Nanobody replacements against a bacterial arsenate reductase

The target was arsenate reductase from a Rhodospirillaceae bacterium, and the sequence shown may be one domain of it. Enzymes of this type reduce arsenate to arsenite. The binder was a nanobody, a single antibody domain that reaches its target mostly through three loops called CDRs.

The site combined several kinds of surface. Helices supplied R14, I17, S21, T22 and Q35, and strands supplied M28, F29 and D31. Loops supplied M1, K8 and the run S24, I25, P26 and L27. It was therefore a largely greasy patch, with serines along one side and positive charge at K8 and R14.

No experiment stands behind this account: structures and binding effects alike were computed. Each step was compared with the parent, meaning the best design so far, and numbering runs straight along each chain.

Target sequence: MIYMYGLKNCDSCRKAIKWLSTESIPLMFHDFSTQGLDPKKLDGWLIKTDWNVLLNRRSMTWRKIQDLKKQDLNKARARDLMLAHFNLIKRPVFEIQKKVLIGATLDIFNMIEKLNRR
Starting nanobody: QVQLVESGGGLVQAGDSLRLSCAASGRTSSINDMAWFRQAPGKEREFVAAIFEGLGVTYYADSVRGRFTISKDNAKNTVNLRMNSLKSEDTAIYYCAASTRKLLVITHSESYFNYWGQGTQVTVSS

Modelled complex:
Amino acid sequence: MIYMYGLKNCDSCRKAIKWLSTESIPLMFHDFSTQGLDPKKLDGWLIKTDWNVLLNRRSMTWRKIQDLKKQDLNKARARDLMLAHFNLIKRPVFEIQKKVLIGATLDIFNMIEKLNRR
Amino acid sequence: QVQLVESGGGLVQAGDSLRLSCAASGRTSSINDMAWFRQAPGKEREFVAAIFEGLGVTYYADSVRGRFTISKDNAKNTVNLRMNSLKSEDTAIYYCAASTRKLLVITHSESYFNYWGQGTQVTVSS
């Protein structure tokens, strides 16, 4: 089972959902806005990937955060920001076969297809 | 308390088109997703197509992709299956199924669907 995390109405998430449906690949989707973000889940992702990779600096939410709160970021501060503002998490996040993949790119889709066939 | 009634089955020739309908009644507001399954003689029941309303997608088995189209009439709580370019291997009893589980999923698992119709026979002669 592929688990996908994000926001159902986000363009990247819609792209991935459409691709998975077209490729006949089952999924379970977790929408942060309606189902929340489990801190244990985020901590698991931060073990498997770097916080710099997971942090979404291109969102309007990022631009609205005060500069003092963005200074001297580390894993712990980035984690606290992402828990407070789930829009700061890059989307979608895939969990497949204990791997964590981030984004709705051709490289990510190719990896998912290869893993789903195994 | 959901009831599903299929209609539109029959005998057709290979290459023909046929449209199945599934009317839902009872507590239809509780329905989240609807699907078609089929069972050919001597085979296990298999997934055909579904509408997953929570994710806003349609989903097809590989064997029917490009030939079958699932659609929903929201006003009538009816799900249709338009079957084009029918083949003898499409001969089966076709079942309408519904889920009230309210999950954001794409799945072809029978266990996800907790309400089932009686089935309608489709026979494709060569």

In the starting model, CDR2 lay over K8, I17, F29, S21 and S24, while CDR3 ran along F29, M28, L27 and P26. Framework residues Y60, D62 and R65 added hydrogen bonds around T22 and S24.

1. Step 1 was G54A/T107S. The pair was expected to weaken binding, so the parent stayed. In the parent, G54 in CDR2 made a backbone hydrogen bond to the target's K8, and T107 in CDR3 sat only at the edge of P26. The variant could not be placed reliably on the target. Both replacements were small, and the contacts do not explain the loss.

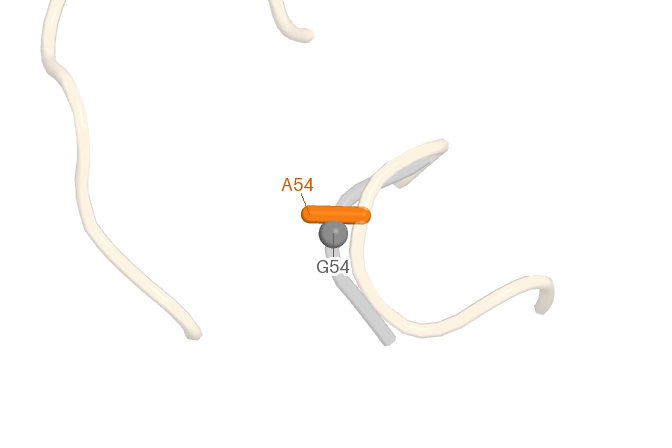
Close-up of G54A from step 1, with the old side chain in gray and the new one in orange; no target residue, which would be blue, is close enough to be drawn. Each close-up shows one of several predicted models, with close polar atoms joined by dashes; the discussion ignores those that don't recur across predictions.

2. Step 2 was T58H/I106M. On the target: probable impairment, and a large one, so the parent was kept. T58 had made only slight contact with S21. I106, in CDR3, packed on S21, P26 and L27 and paired backbone to backbone with L27. No trustworthy placement emerged for the variant. Perhaps methionine's longer, unbranched side chain filled that greasy spot less well than isoleucine.

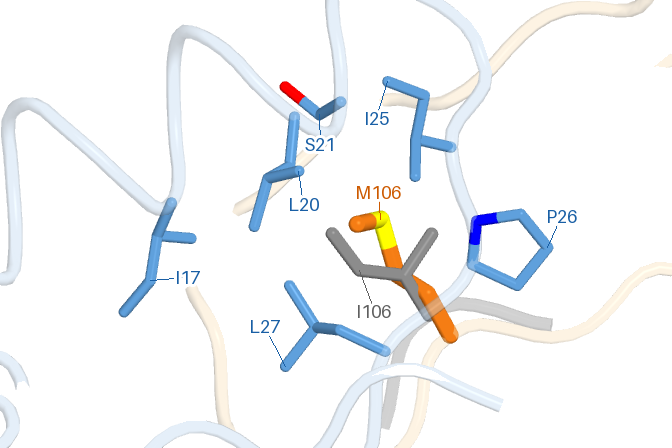
Close-up of I106M from step 2, laid onto the earlier design's pose, with target residues I17, L20, S21, I25, P26 and L27.

3. Step 3 was L55Y/L103V/V105L. Annotation for the binder: the three together were predicted to make it bind the target far worse, and the parent stood. L55 in CDR2 had packed on K8, I17 and F29, V105 in CDR3 on M28, and L103 only lightly on M28. The variant's position was too uncertain to read new contacts. Tyrosine is bulkier than leucine and may have crowded the space at 55.

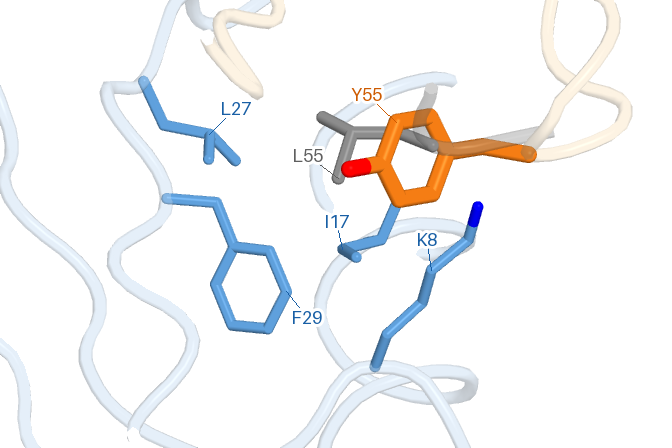
Close-up of L55Y from step 3, with target residues K8, I17, L27 and F29.

4. Step 4 was L55P/L104I. It was expected to weaken binding severely, and the parent remained. L55 covered K8, I17 and F29. L104, in CDR3, packed on K8 and F29 and paired backbone to backbone with F29. The model gave no dependable view of the replacements. Proline's smaller side chain probably covered less of the greasy surface than leucine, though L104I changed alongside it.

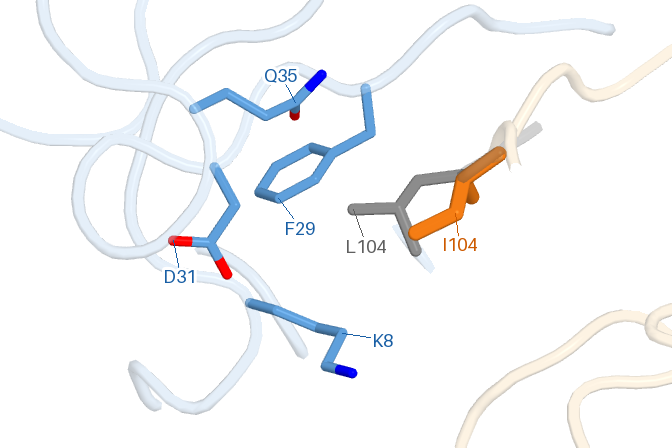
Close-up of L104I from step 4, laid onto the earlier design's pose, with target residues K8, F29, D31 and Q35.

5. Step 5 was G54A/V57S. On the target: probable impairment, so the parent was unchanged. G54 gave its backbone hydrogen bond to K8, and V57, also in CDR2, packed on S21. Neither contact could be confirmed in the variant. Serine is smaller and more polar than valine, which may have cost some packing, but the two changes were not separated.

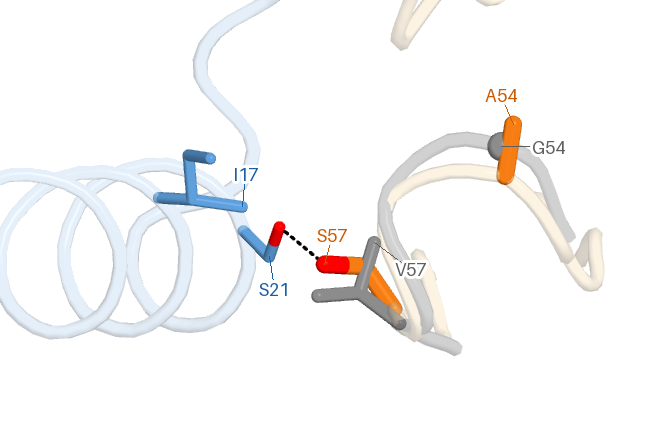
Close-up of V57S and G54A from step 5, with target residues I17 and S21.

6. Step 6 was G54W/Y59G. Annotation for the binder: this pair was predicted to make it bind the target far worse, and the parent held its place. Y59 in CDR2 had packed on S21 and S24, and its side chain bonded to the backbone of S24. The variant had no firm placement. Glycine has no side chain with which to replace either contact, a likely part of the loss; tryptophan's share is unknown.

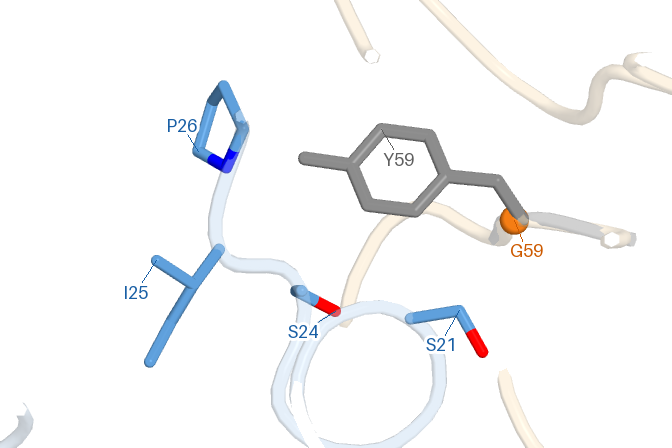
Close-up of Y59G from step 6, laid onto the earlier design's pose, with target residues S21, S24, I25 and P26.

7. Step 7 was G54Q/V105A/H108F. The trio was expected to weaken binding greatly, so the parent carried on. G54 held K8 through its backbone, V105 packed on M28, and H108, in CDR3, packed on P26. How the new side chains sat could not be judged. Alanine is smaller than valine and may have left M28 less well covered.

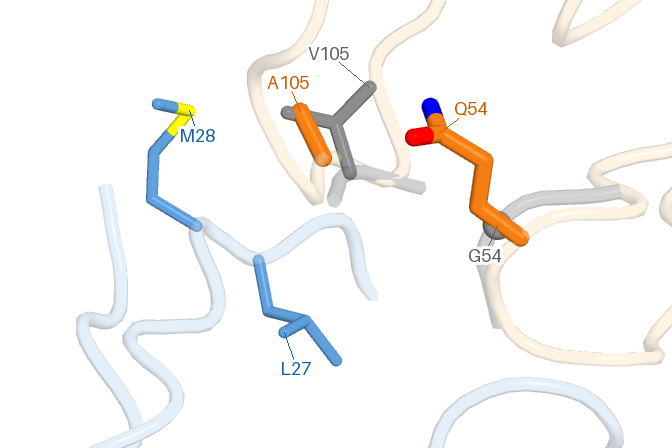
Close-up of V105A and G54Q from step 7, with target residues L27 and M28.

8. Step 8 was Y59K/L104I. On the target: probable impairment, again large, and the parent stayed. Y59 had used both its ring and its hydroxyl on the serine side of the site, while L104 lay against K8 and F29. The variant's pose could not be trusted. Lysine has no aromatic ring to lay against S21 and S24, which may account for part of the drop.

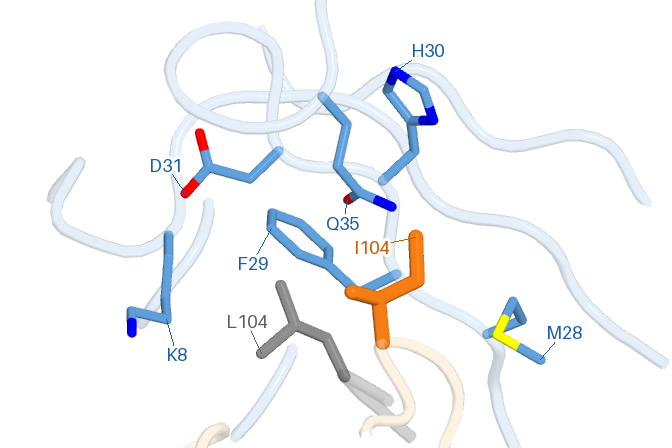
Close-up of L104I from step 8, laid onto the earlier design's pose, with target residues K8, M28, F29, H30, D31 and Q35.

9. Step 9 was G56I/R101S/V105R. Annotation for the binder: the three together were predicted to make it bind the target better, and this design became the new parent. Position 56, in CDR2, went from no steady contact to a backbone hydrogen bond with R14. R105 still packed on M28, as valine had, and position 101 touched nothing before or after. Elsewhere, R65 bonded to the backbone of S21 and packed on T22, and L103 packed on M28. In exchange, L55 lost K8, while V57 and I106 lost S21. Arginine's long side chain may be able to cover M28 while keeping its charge in water, but the gain cannot be assigned to one replacement.

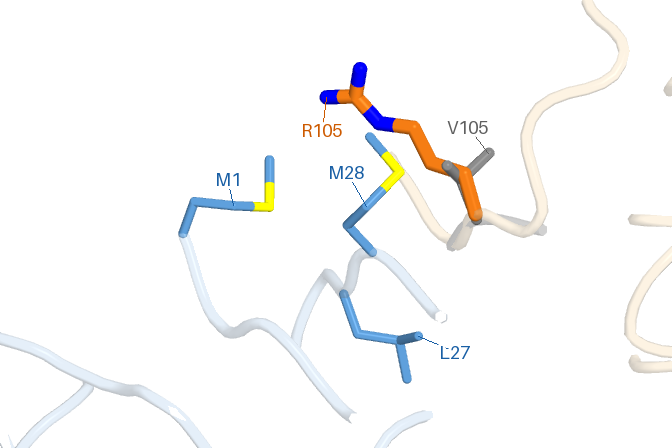
Close-up of V105R from step 9, with target residues M1, L27 and M28.

10. Step 10 was L104F/R105K/I106R. It was expected to weaken binding by a wide margin, so the step 9 design remained the parent. There, L104 packed on F29, R105 on M28, and I106 on P26 and L27, with backbone pairing at 104 and 106. The variant offered no reliable contacts. Arginine at 106 brought charge to a greasy spot, a plausible cause among three changes.

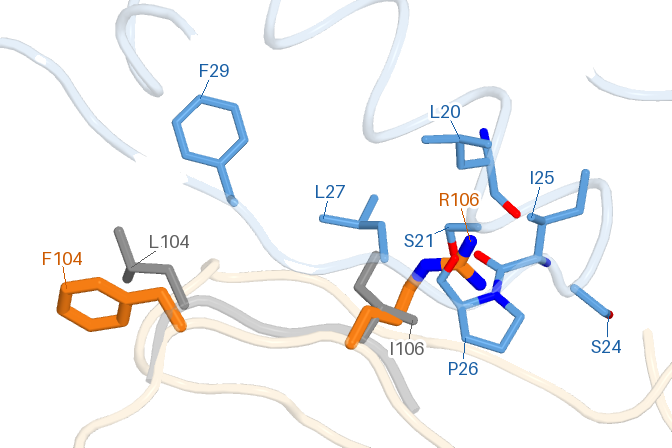
Close-up of L104F and I106R from step 10, laid onto the earlier design's pose, with target residues L20, S21, S24, I25, P26, L27 and F29.

11. Step 11 was L55D/I56V/Y59F. On the target: probable impairment, and severe, so the parent was retained. L55 packed on F29, and both it and I56 made backbone hydrogen bonds to R14. Y59 packed on S21, S24 and I25, with its side chain bonded to the backbone of S24. The new arrangement was unclear. Phenylalanine keeps the ring but lacks the hydroxyl needed for that bond, which may have contributed.

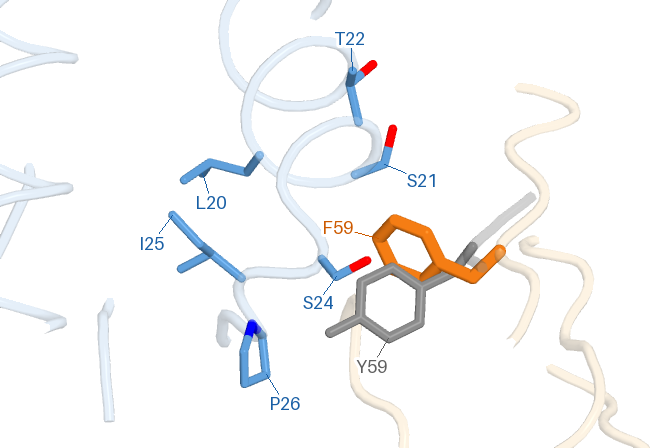
Close-up of Y59F from step 11, with target residues L20, S21, T22, S24, I25 and P26.

12. Step 12 was G54E/L103E. Annotation for the binder: the pair was predicted to make it bind the target better, and it replaced the parent. Position 54 kept its backbone hydrogen bond to K8 and added a salt bridge to the same lysine. E103 still packed on M28, as L103 had. Opposite charges meeting at K8 offer a natural explanation, although L103E changed at the same time.

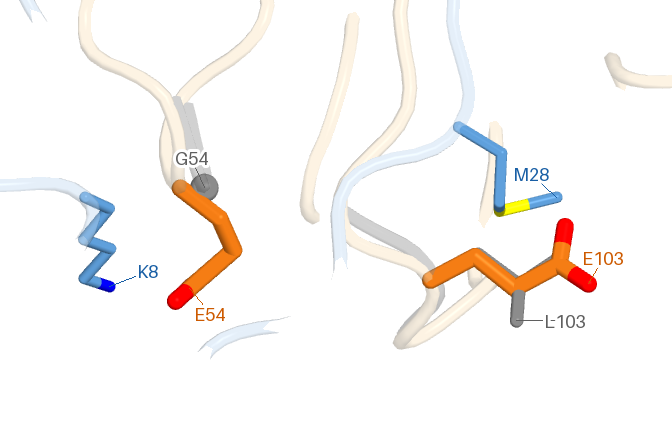
Close-up of G54E and L103E from step 12, with target residues K8 and M28.

13. Step 13 was E103V/L104K/H108M. It was expected to weaken binding heavily, and the step 12 design stayed as parent. E103 packed on M28, L104 packed on F29 and paired with its backbone, and H108 packed on P26. None of this could be traced with confidence in the variant. Lysine put a charge where leucine had met the aromatic F29, a possible reason.

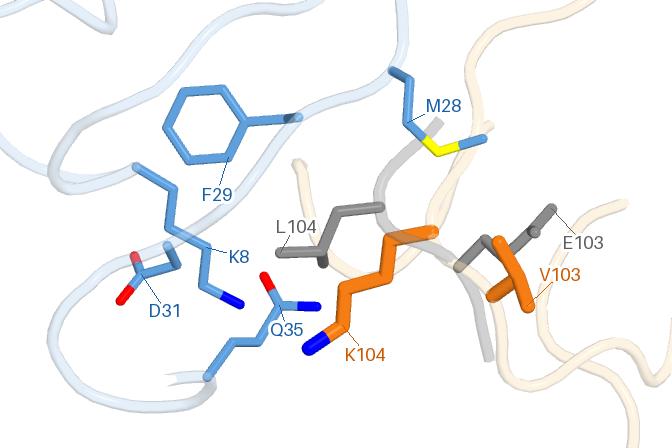
Close-up of L104K and E103V from step 13, laid onto the earlier design's pose, with target residues K8, M28, F29, D31 and Q35.

14. Step 14 was L55Y/I56M/I106V. On the target: probable impairment, once more large, and the parent was kept. L55 and I56 each held R14 through the backbone, L55 also packed on F29, and I106 packed on and paired with L27. The model left the variant's contacts unsettled. Valine is smaller than isoleucine and may have covered L27 less fully, but all three changes remain suspects.

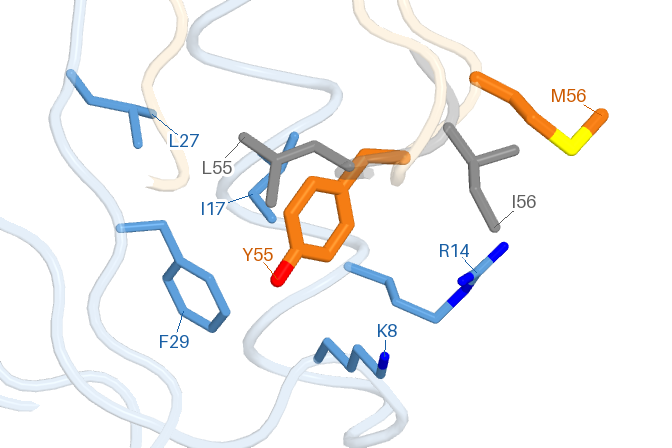
Close-up of L55Y and I56M from step 14, with target residues K8, R14, I17, L27 and F29.

15. Step 15 was E54Y/I56Q/I106D. Annotation for the binder: the trio was predicted to make it bind the target far worse, so the parent went forward. E54 had its salt bridge and backbone bond with K8, I56 its backbone bond to R14, and I106 its place on L27. The variant settled into no dependable position. Aspartate's negative charge suits greasy L27 poorly, which is one likely contributor.

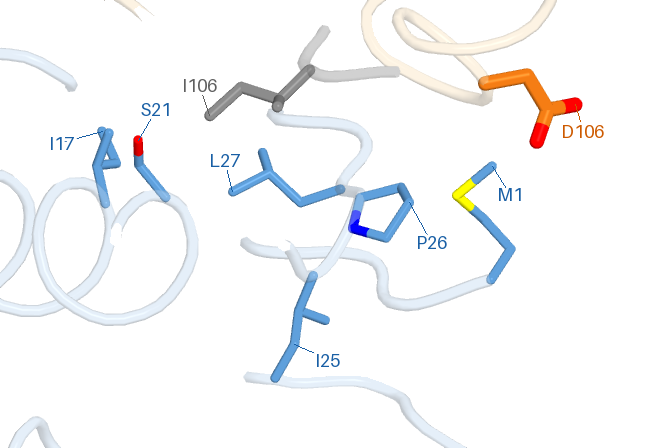
Close-up of I106D from step 15, laid onto the earlier design's pose, with target residues M1, I17, S21, I25, P26 and L27.

16. Step 16 was L55N/Y59I. The pair was expected to weaken binding strongly, and the parent stood. L55 packed on F29, while Y59 covered S21, S24 and I25 and bonded to the backbone of S24. No new contacts could be read with assurance. Isoleucine has neither the ring nor the hydroxyl of tyrosine, so it probably could not do the same work, though L55N may have hurt as well.

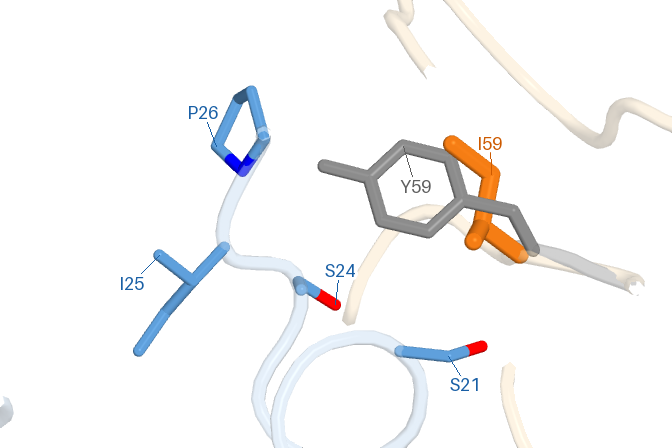
Close-up of Y59I from step 16, laid onto the earlier design's pose, with target residues S21, S24, I25 and P26.

17. Step 17 was V57I/Y59L/R105H. On the target: probable impairment, a large one, and the parent was unchanged. Here the new contacts were readable. I57 kept I17 and added K18 and S21, and H105 still packed on M28. L59, however, touched only S21, losing S24 and I25. Backbone bonding from E54 to K8 also went, as did hydrogen bonds from D62 to S24 and from R65 to the backbone of S21. Leucine's missing ring and hydroxyl fit the loss around S24.

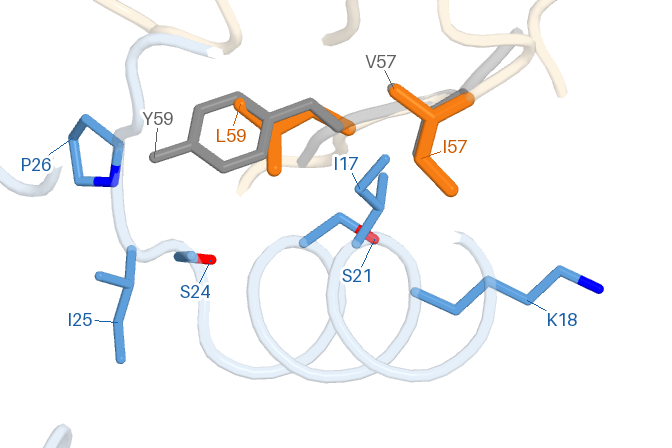
Close-up of Y59L and V57I from step 17, with target residues I17, K18, S21, S24, I25 and P26.

18. Step 18 was R105V/T107F. Annotation for the binder: the pair was predicted to make it bind the target far worse, so the parent remained. V105 still packed on M28, and F107 gained M1 and M28 where T107 had only brushed P26. L55 picked up I17 as V57 let it go. On contacts alone this looked like a fair trade, and they do not explain the size of the drop.

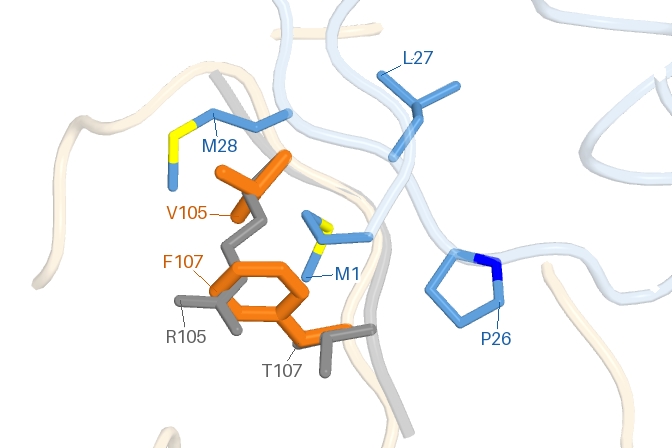
Close-up of R105V and T107F from step 18, with target residues M1, P26, L27 and M28.

The best design overall was the one from step 12, predicted to bind far better than the start. It carried G54E, G56I, R101S, L103E and V105R, and its modelled interface was held with moderate confidence.

Final nanobody: QVQLVESGGGLVQAGDSLRLSCAASGRTSSINDMAWFRQAPGKEREFVAAIFEELIVTYYADSVRGRFTISKDNAKNTVNLRMNSLKSEDTAIYYCAASTSKELRITHSESYFNYWGQGTQVTVSS

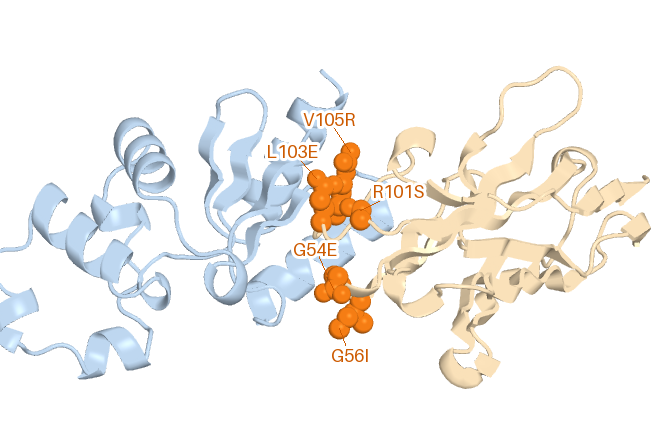
The whole final complex, with the target in pale blue, the binder in pale orange, and the side chains that differ from the start as orange spheres.

What does this target want from a binder? Every step changed at least two positions, so these are leanings and not isolated effects. In CDR2, the predictions favor a negative side chain at 54, facing K8; alanine, tryptophan, glutamine and tyrosine there all came in losing combinations. They favor leucine at 55, against F29, over tyrosine, proline, aspartate or asparagine. Isoleucine at 56 arrived with a gain, and valine, methionine and glutamine did not hold it, but its visible contact is through the backbone, so the side chain's role is uncertain. Tyrosine at 59 has the most consistent case: glycine, lysine, phenylalanine, isoleucine and leucine all appeared in large predicted losses, and its ring and hydroxyl together serve the S21 to I25 stretch.

In CDR3, the predictions favor leucine at 104 on F29 and isoleucine at 106 on L27. Even close relatives of each fell in losing combinations, and charge at either looks unwise. Over M28, glutamate at 103 and arginine at 105 came with gains, and the alternatives tried did not keep pace, though the contacts do not fully say why. V57, T107 and H108 are best left alone on present evidence. The framework's hydrogen bonds around S21, T22 and S24 also deserve protection, since some of them vanished in step 17. Above all, a new contact is no guarantee of a better prediction, as step 18 showed.